Mutating a nanobody against an Agromyces F420-dependent oxidoreductase

The target is a TIGR03667 family PPOX class F420-dependent oxidoreductase from Agromyces, possibly a single domain of it: MTDELRLSDRVRERLAREETIWLTTVNRHGTPVPTPVWFVWSDGELMLLSKPDTPKLANLARNPRTALHFNTDAEGDDVAVFTGSARIGEIGDAPEWTAYAVKYAAAIVRIGYTAERYIAEYSVPVRVEVERVRAW

The starting nanobody, numbered sequentially along its chain, is: QVQLQESGGGLVQAGGSLRLSCKASGIILSRATTTWYRQAPGKERELVALITSGGNTGTVDSVKGRFTISRDNVQNTVYLEMNNLKPEDTAVYYCNAFLLKPKEEYWGQGTQVTVSS

Here is the predicted structure of the unmutated complex.
């Protein structure tokens, strides 16, 4: 029997529309290190793009356990926290890239890139299979 | 010498259709990602649709369901089929071709699309 994540409508909306999520990885000294990332969500999996040779990639290669969370509202409500395992891949002809380029089309142009120049620099996909969601 | 030539633009009434072509020479589009961008006067250039070397496609929400990108590998041409056109689709449409290895990017000269009400 395959367990499936139960996501509320609010969490599904945030995964589809929110631009930034915090990715927490663990460094070589055991310290959790959060960093903000862009991402796309599909089928229980989150994909983000990283530049090569970054600390988050080194951390995930050493320890694939990770957590992600959205900002709360000002009162500390509207919480969404995700835990799971990451895998580092290679950018190929992956359908997630087209979803990413579409989701961030305006943001990529705003920072002075084309989608193509962005992927050439942020060329390392990380895919997180989400195992648990905590939201309220 | 790489050249991308857009064609198929023009004046059309709202609700109408156009098919843009991006014909390439000096580069094989089945090995590239081809992207249509558009730029209206006084606005930033925006991504409209893309097709990867493997044929995966994406379109932005504002044109989803109305625009379709495709590639003809024999003719070395990428198309943008635009249906149910609206005045807000008025812009110069540019074809972009990008190879990741080696990193090469090419732009066409653009073709004007004007949608009247």
């Amino acid at each position: 029997m395959t367990d499936e994540l139960r996501l509320s409508d609010r969490v599904r909306e945030r995964l589809a529309r929110e631009e930034t999520i915090w990715l927490t990885t663990v460094n070589r000294h055991g310290t959790p290190v959060p960093t903000p990332v862009w991402f796309v969500w599909s089928d229980g999996e989150l994909m983000l793009l990283s530049k090569p040779d970054t600390p988050k990639l080194a951390n995930l290669a050493r320890n694939p356990r990770t957590a992600l969370h959205f900002n709360t509202d000002a009162e500390g409500d509207d919480v969404a926290v995700f835990t799971g395992s990451a895998r580092i891949g290679e950018i190929g002809d992956a359908p997630e890239w087209t979803a990413y380029a579409v989701k961030y089309a305006a943001a990529i142009v705003r920072i002075g890139y084309t989608a193509e120049r962005y992927i050439a620099e942020y060329s390392v996909p990380v895919r997180v299979e989400v195992e648990r969601v905590r939201a309220w | 010498q790489v050249q991308l030539q857009e064609s198929g633009g023009g004046l059309v009434q709202a609700g109408g259709s156009l098919r843009l072509s991006c014909k390439a020479s000096g580069i094989i589009l089945s090995r590239a990602t081809t992207t249509w961008y558009r730029q209206a006067p006084g606005k930033e250039r925006e991504l409209v649709a893309l097709i990867t070397s493997g044929g995966n496609t994406g379109t932005v929400d504002s044109v989803k369901g109305r625009f379709t990108i495709s590639r003809d590998n024999v003719q070395n041409t990428v198309y943008l089929e635009m249906n149910n056109l609206k005045p807000e689709d008025t812009a110069v449409y540019y074809c972009n071709a990008f190879l990741l290895k080696p990193k090469e990017e090419y732009w066409g000269q653009g073709t004007q699309v004007t949608v009247s009400s």

Nothing here is measured in a binding experiment; all structures and outcomes are computed predictions.

The first candidate, Arg31Ile in CDR1, is predicted to enhance affinity. Neither side chain holds a steady contact with the target, so any benefit is probably indirect. Elsewhere, binder Asn96 now packs against target Glu116, and binder Phe98 against target Ile119. This becomes the reference, the best design so far, on which subsequent mutations are made.

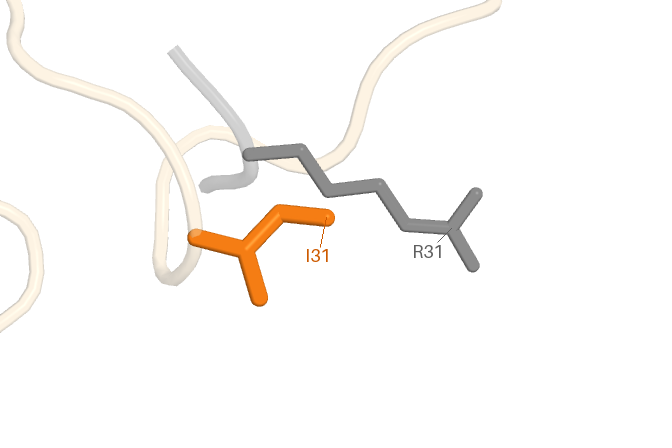
Arg31Ile, with no target residue near enough to draw; in the close-ups the old side chain is gray, the new one orange and target residues blue. Each close-up shows one of several predicted models, with close polar atoms joined by dashes; the discussion ignores those that don't recur across predictions.

If Thr59Arg is applied in CDR2, predicted binding goes down sharply. The threonine only grazes target Val102, and with arginine the complex can no longer be modelled with confidence. A long, charged side chain may be a poor neighbor for that hydrophobic helix residue. Thr59 stays.

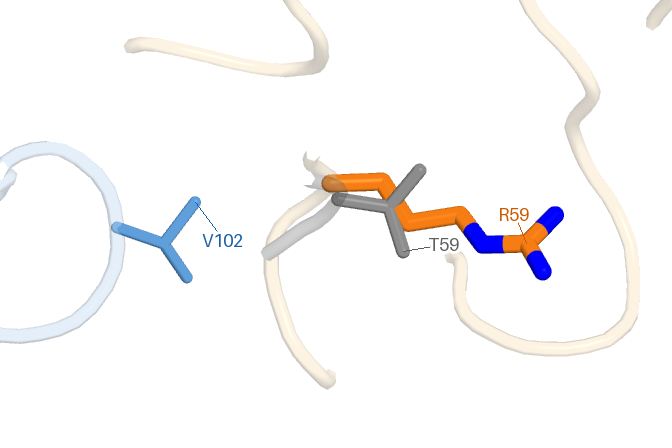
Thr59Arg with target Val102.

For Asn96Gly, at the base of CDR3, predicted affinity falls far below the reference. Asn96 rests against target Glu116, whereas the glycine variant has no reliable docking arrangement. Glycine removes that packing and may also loosen the loop's anchor, so it is not kept.

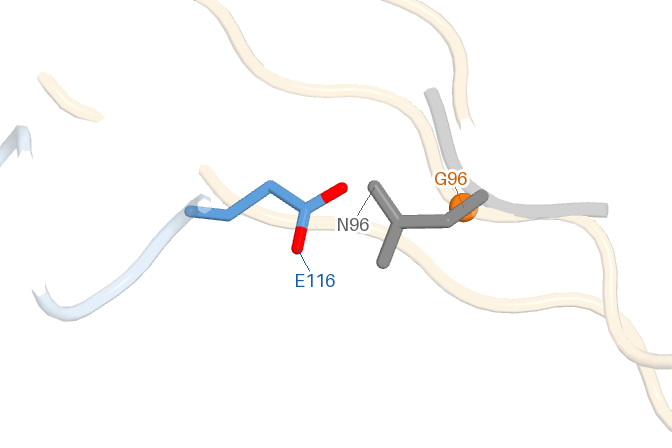
Asn96Gly with target Glu116.

Next is the binder carrying Pro102Thr in CDR3, which is predicted to outperform the reference. Neither residue engages the target steadily, so the contacts do not explain the gain. Releasing proline's backbone constraint might let the loop settle better. Thr102 is carried forward.

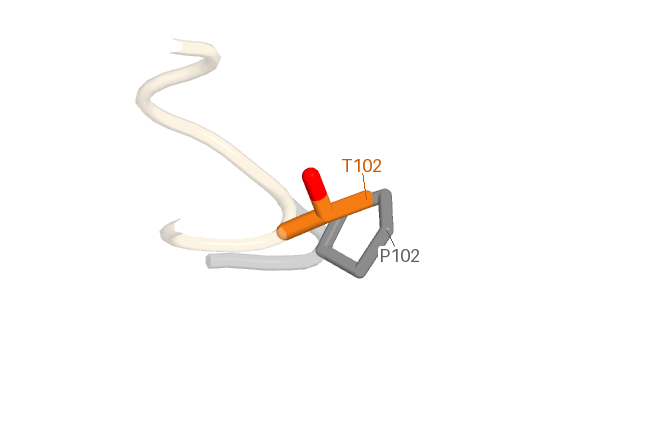
Pro102Thr, with no target residue within drawing range.

Thr33Val/Thr35Pro/Thr57Asn, spanning CDR1 and CDR2, is predicted to be strongly affinity-reducing. In the reference, Thr35 hydrogen bonds to target Glu116, while Thr33 and Thr57 brush target Trp97 and Thr98, respectively. The candidate cannot be placed confidently and is dropped. Proline cannot donate that hydrogen bond and may distort the backbone, but the three effects cannot be separated.

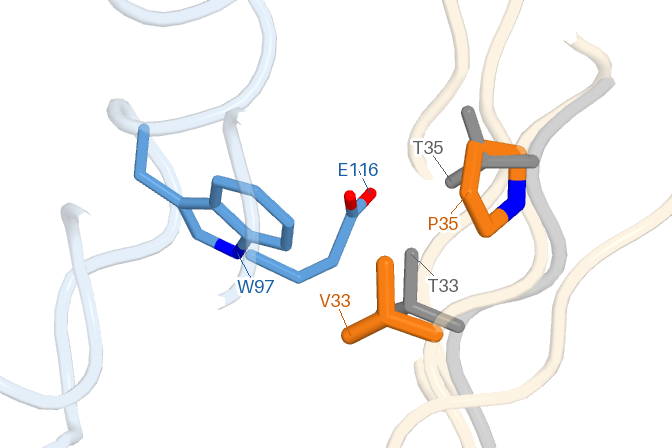
Thr33Val and Thr35Pro with target Trp97 and Glu116.

With Leu100Gly in CDR3, binding is expected to go down a long way. The leucine packs on target loop residues Ile91 and Gly92, and glycine makes no lasting contact. Binder Tyr37 also loses its hydrogen bond and packing with target Glu116, and new contacts from binder Thr33, Leu47 and Glu105 evidently do not compensate. This patch appears to need nonpolar bulk, and Leu100 remains.

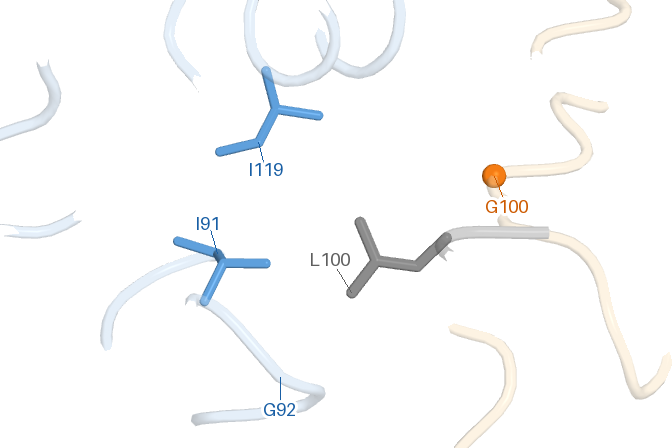
Leu100Gly with target Ile91, Gly92 and Ile119.

For Thr35Ile/Phe98Asp/Glu105Ser, in CDR1 and CDR3, computed affinity drops steeply. All three original residues face target Glu116: Thr35 hydrogen bonds to it, Phe98 packs on it, and Glu105 holds a like charge nearby. No dependable complex emerges for the candidate. Losing a donor and replacing an aromatic ring with an acid could outweigh any relief from removing Glu105, though no single mutation can be blamed. The reference is unchanged.

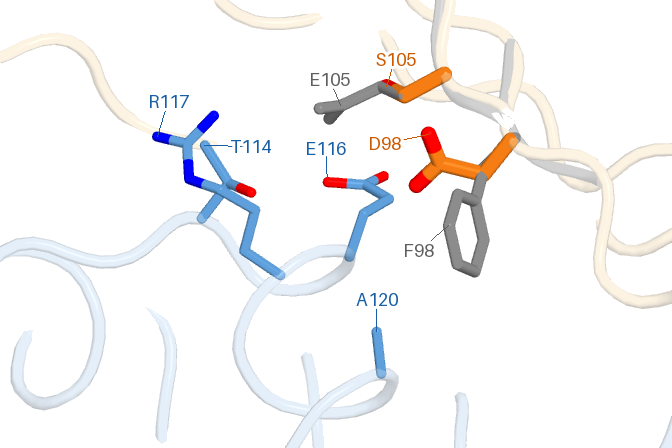
Phe98Asp and Glu105Ser, laid onto the reference pose, with target Thr114, Glu116, Arg117 and Ala120.

The binder carrying Gly55Arg in CDR2 beats the reference in predicted binding. The glycine lightly touches target Asp93, but the arginine finds no steady partner, and binder Tyr37 loses a hydrogen bond to the backbone of target Ala115. Longer-range attraction to this acidic target is conceivable, though the contacts offer no explanation. Arg55 joins the reference.

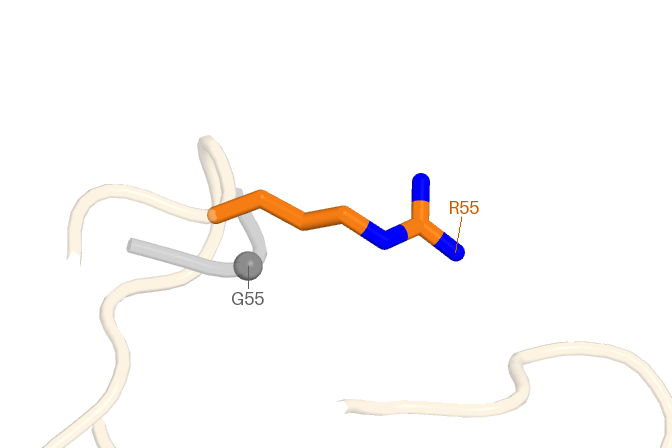
Gly55Arg, with no target residue close enough to show.

Leu100Lys is predicted to reduce affinity. Leucine here packs against target Ile91 and Ile119, while lysine only skims Ile91 and Gly92. Binder Thr33 gains a hydrogen bond to target Glu116, but Tyr37 loses its own, and binder Lys103 stops packing on target Ala120. Lysine has the length, yet its charged tip probably suits these isoleucines poorly. It is not retained.

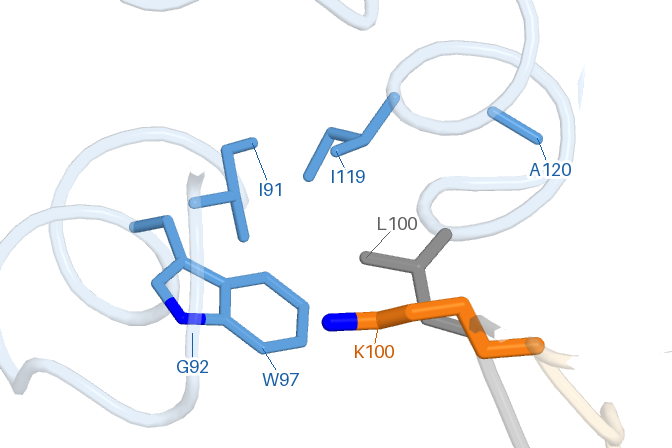
Leu100Lys with target Ile91, Gly92, Trp97, Ile119 and Ala120.

Apply Gly58Ala in CDR2, and modelled binding goes down substantially. The added methyl turns a glancing contact with target Thr98 and Val102 into real packing. Other contacts shift too: binder Thr33 gains packing on target Trp97, but binder Tyr37, Asn56 and Leu100 lose theirs on target Glu116, Pro95 and Ile91, respectively. Even a methyl may wedge the binder out of position against this helix, so Gly58 stays.

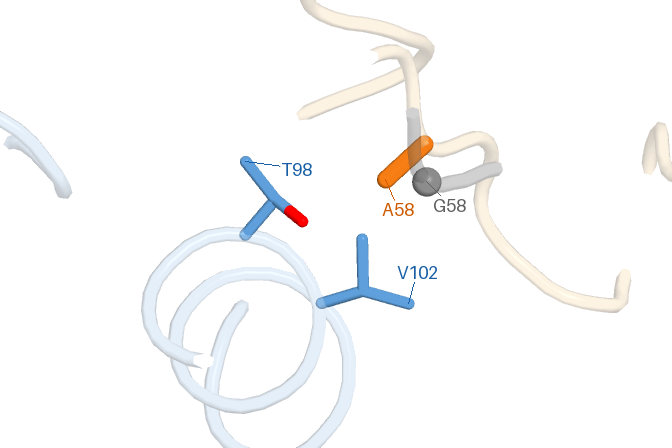
Gly58Ala with target Thr98 and Val102.

For Asn56Val, also in CDR2, predicted affinity falls heavily. Asparagine packs on target Pro95, whereas valine packs on Thr98 instead. Binder Tyr37 regains its hydrogen bond to the backbone of target Ala115, without rescuing the candidate. A branched, nonpolar side chain seems ill suited to this end of the helix, and it is discarded.

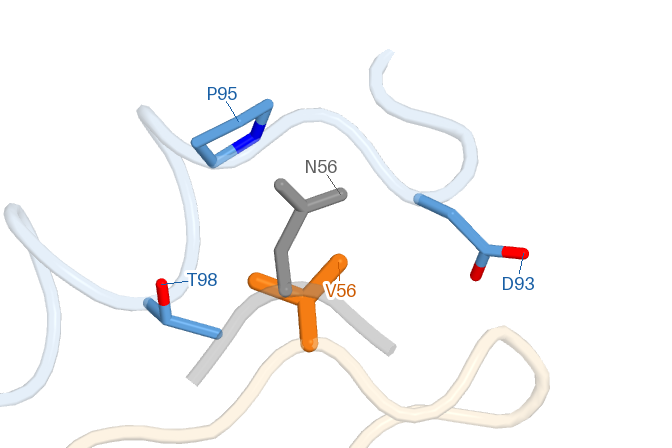
Asn56Val with target Asp93, Pro95 and Thr98.

The binder carrying Leu50Tyr/Asn56Val/Glu105His is predicted to underperform the reference badly. Leu50 ordinarily packs on target Thr98 and Asn56 on target Pro95, with Glu105 near target Glu116, but this candidate's placement is uncertain. Tyrosine might crowd the helix, yet Asn56Val alone already causes a large loss, so little can be concluded about the other two. None is kept.

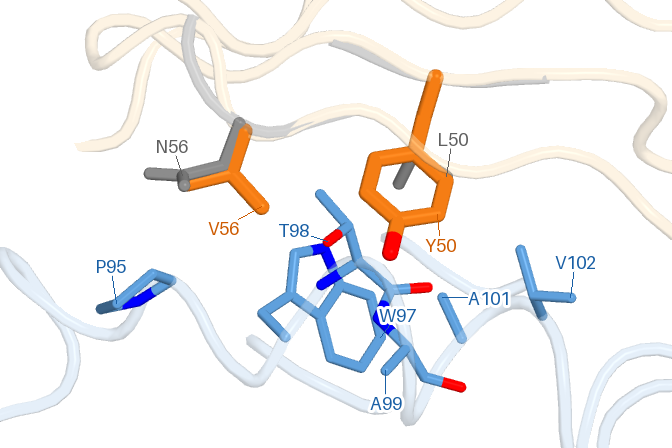
Asn56Val and Leu50Tyr, laid onto the reference pose, with target Pro95, Trp97, Thr98, Ala99, Ala101 and Val102.

Asn56Gln comes out as affinity-reducing in the prediction. Both amides pack on target Pro95, so the contacts do not account for the difference. Glutamine's extra methylene may make it too long or too flexible here. Asn56 stays.

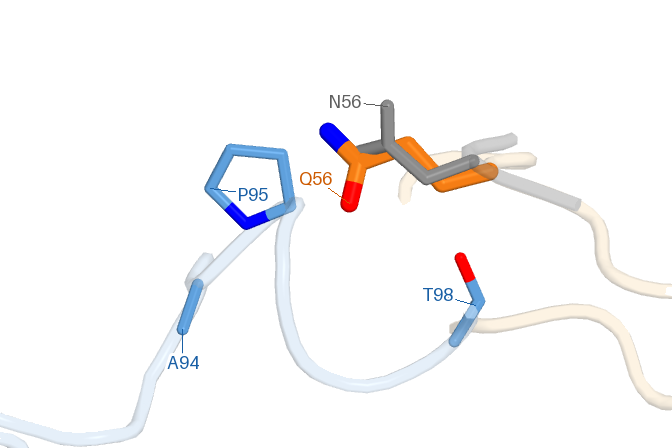
Asn56Gln with target Ala94, Pro95 and Thr98.

If Asn96Lys is introduced, predicted binding goes down markedly. Lysine keeps the packing on target Glu116 and adds a salt bridge, which looks attractive in isolation. However, binder Tyr37 loses its packing on that glutamate, and binder Leu100 trades target Ile91 for Ala120. Accommodating the longer side chain may displace its neighbors. The reference keeps Asn96.

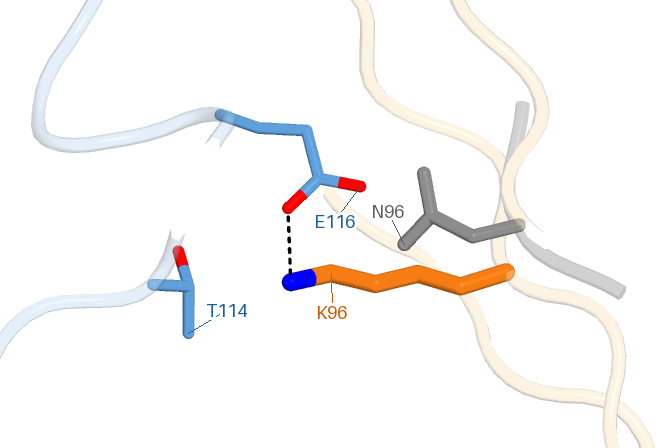
Asn96Lys with target Thr114 and Glu116.

For Thr52Ser/Thr59Phe/Leu100Met, in CDR2 and CDR3, predicted affinity rises. Positions 52 and 59 remain in marginal contact with target Thr98 and Val102, respectively. Met100 keeps leucine's packing on target Ile91 and Ile119 and extends it to Gly92 and Trp97. A flexible, uncharged chain plausibly fills this hydrophobic patch better, although the gain belongs to the combination. All three are carried forward.

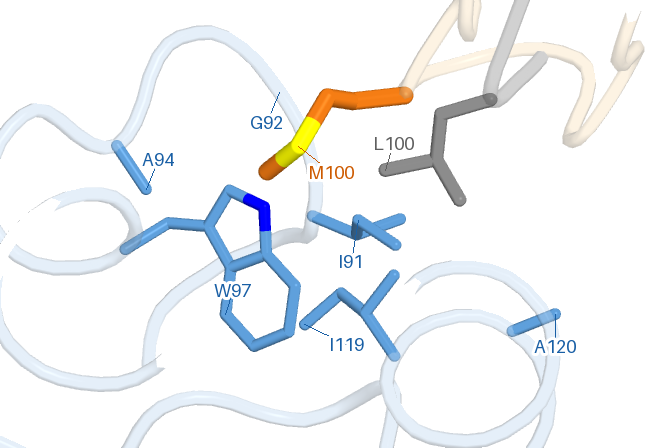
Leu100Met with target Ile91, Gly92, Ala94, Trp97, Ile119 and Ala120.

The binder carrying Glu105Asp in CDR3 roughly matches the reference in predicted binding. Either acid packs against target Glu116, so shortening the side chain leaves the like-charge pairing in place. Binder Ser52 and the backbone of Gly54 gain hydrogen bonds to target Asp93, with no clear benefit. Glu105 is retained.

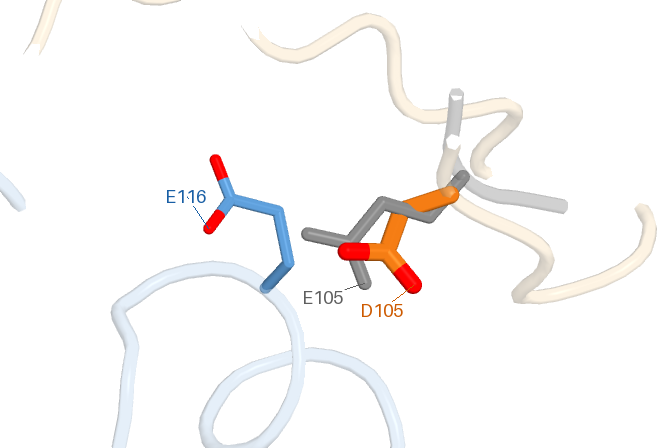
Glu105Asp with target Glu116.

Asn56Ser is predicted to be about affinity-neutral. Serine preserves the packing on target Pro95 and hydrogen bonds to its backbone and to target Thr98, while the backbone of binder Gly54 bonds to target Asp93. Such bonds may merely replace ones to water. A short polar residue seems sufficient here, and the reference keeps asparagine.

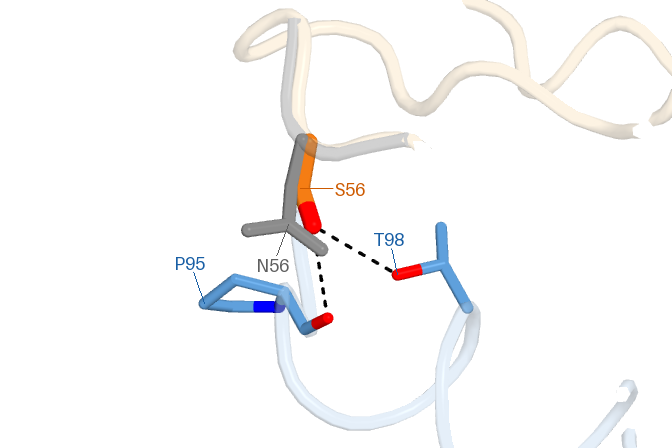
Asn56Ser with target Pro95 and Thr98.

The best design overall carries Arg31Ile/Thr52Ser/Gly55Arg/Thr59Phe/Leu100Met/Pro102Thr. It has a confidently modelled interface and is predicted to bind far better than the start: QVQLQESGGGLVQAGGSLRLSCKASGIILSIATTTWYRQAPGKERELVALISSGRNTGFVDSVKGRFTISRDNVQNTVYLEMNNLKPEDTAVYYCNAFLMKTKEEYWGQGTQVTVSS

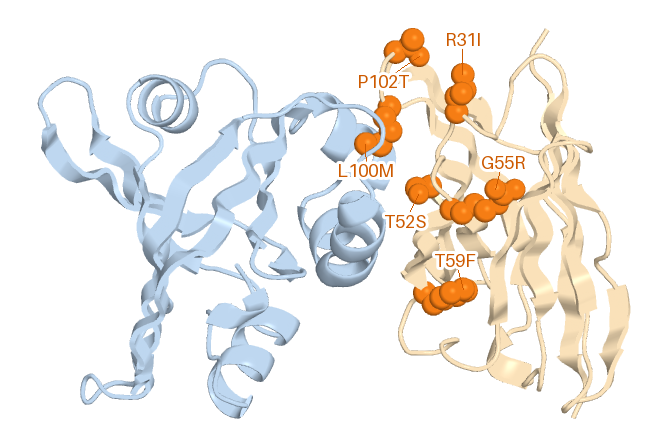
The whole final complex, with the target pale blue, the binder pale orange and side chains that differ from the start as orange spheres.

The predictions favor a binder that surrounds target Glu116 with a hydrogen bond from framework Tyr37 and packing from Tyr37, Asn96 and Phe98. Asparagine does much better at 96 than glycine or lysine, and either acid is tolerated at 105. Binder position 100 wants a sizable, uncharged hydrophobic side chain, such as leucine or methionine, for the patch formed by target Ile91, Gly92, Trp97 and Ile119. Nearby, binder Lys101 rests on target Gly92, and Lys103 packs on target Ala120 and hydrogen bonds to its backbone.

Along the target helix bearing Pro95, Thr98 and Val102, the models favor keeping binder Leu50, a short polar residue at 56 and glycine at 58. They disfavor valine or glutamine at 56, arginine at 59, and glycine or lysine at 100. Positions 31, 55 and 102 offer predicted gains without steady target contact, while an added salt bridge or extra packing is best avoided if it disturbs the contacts already there.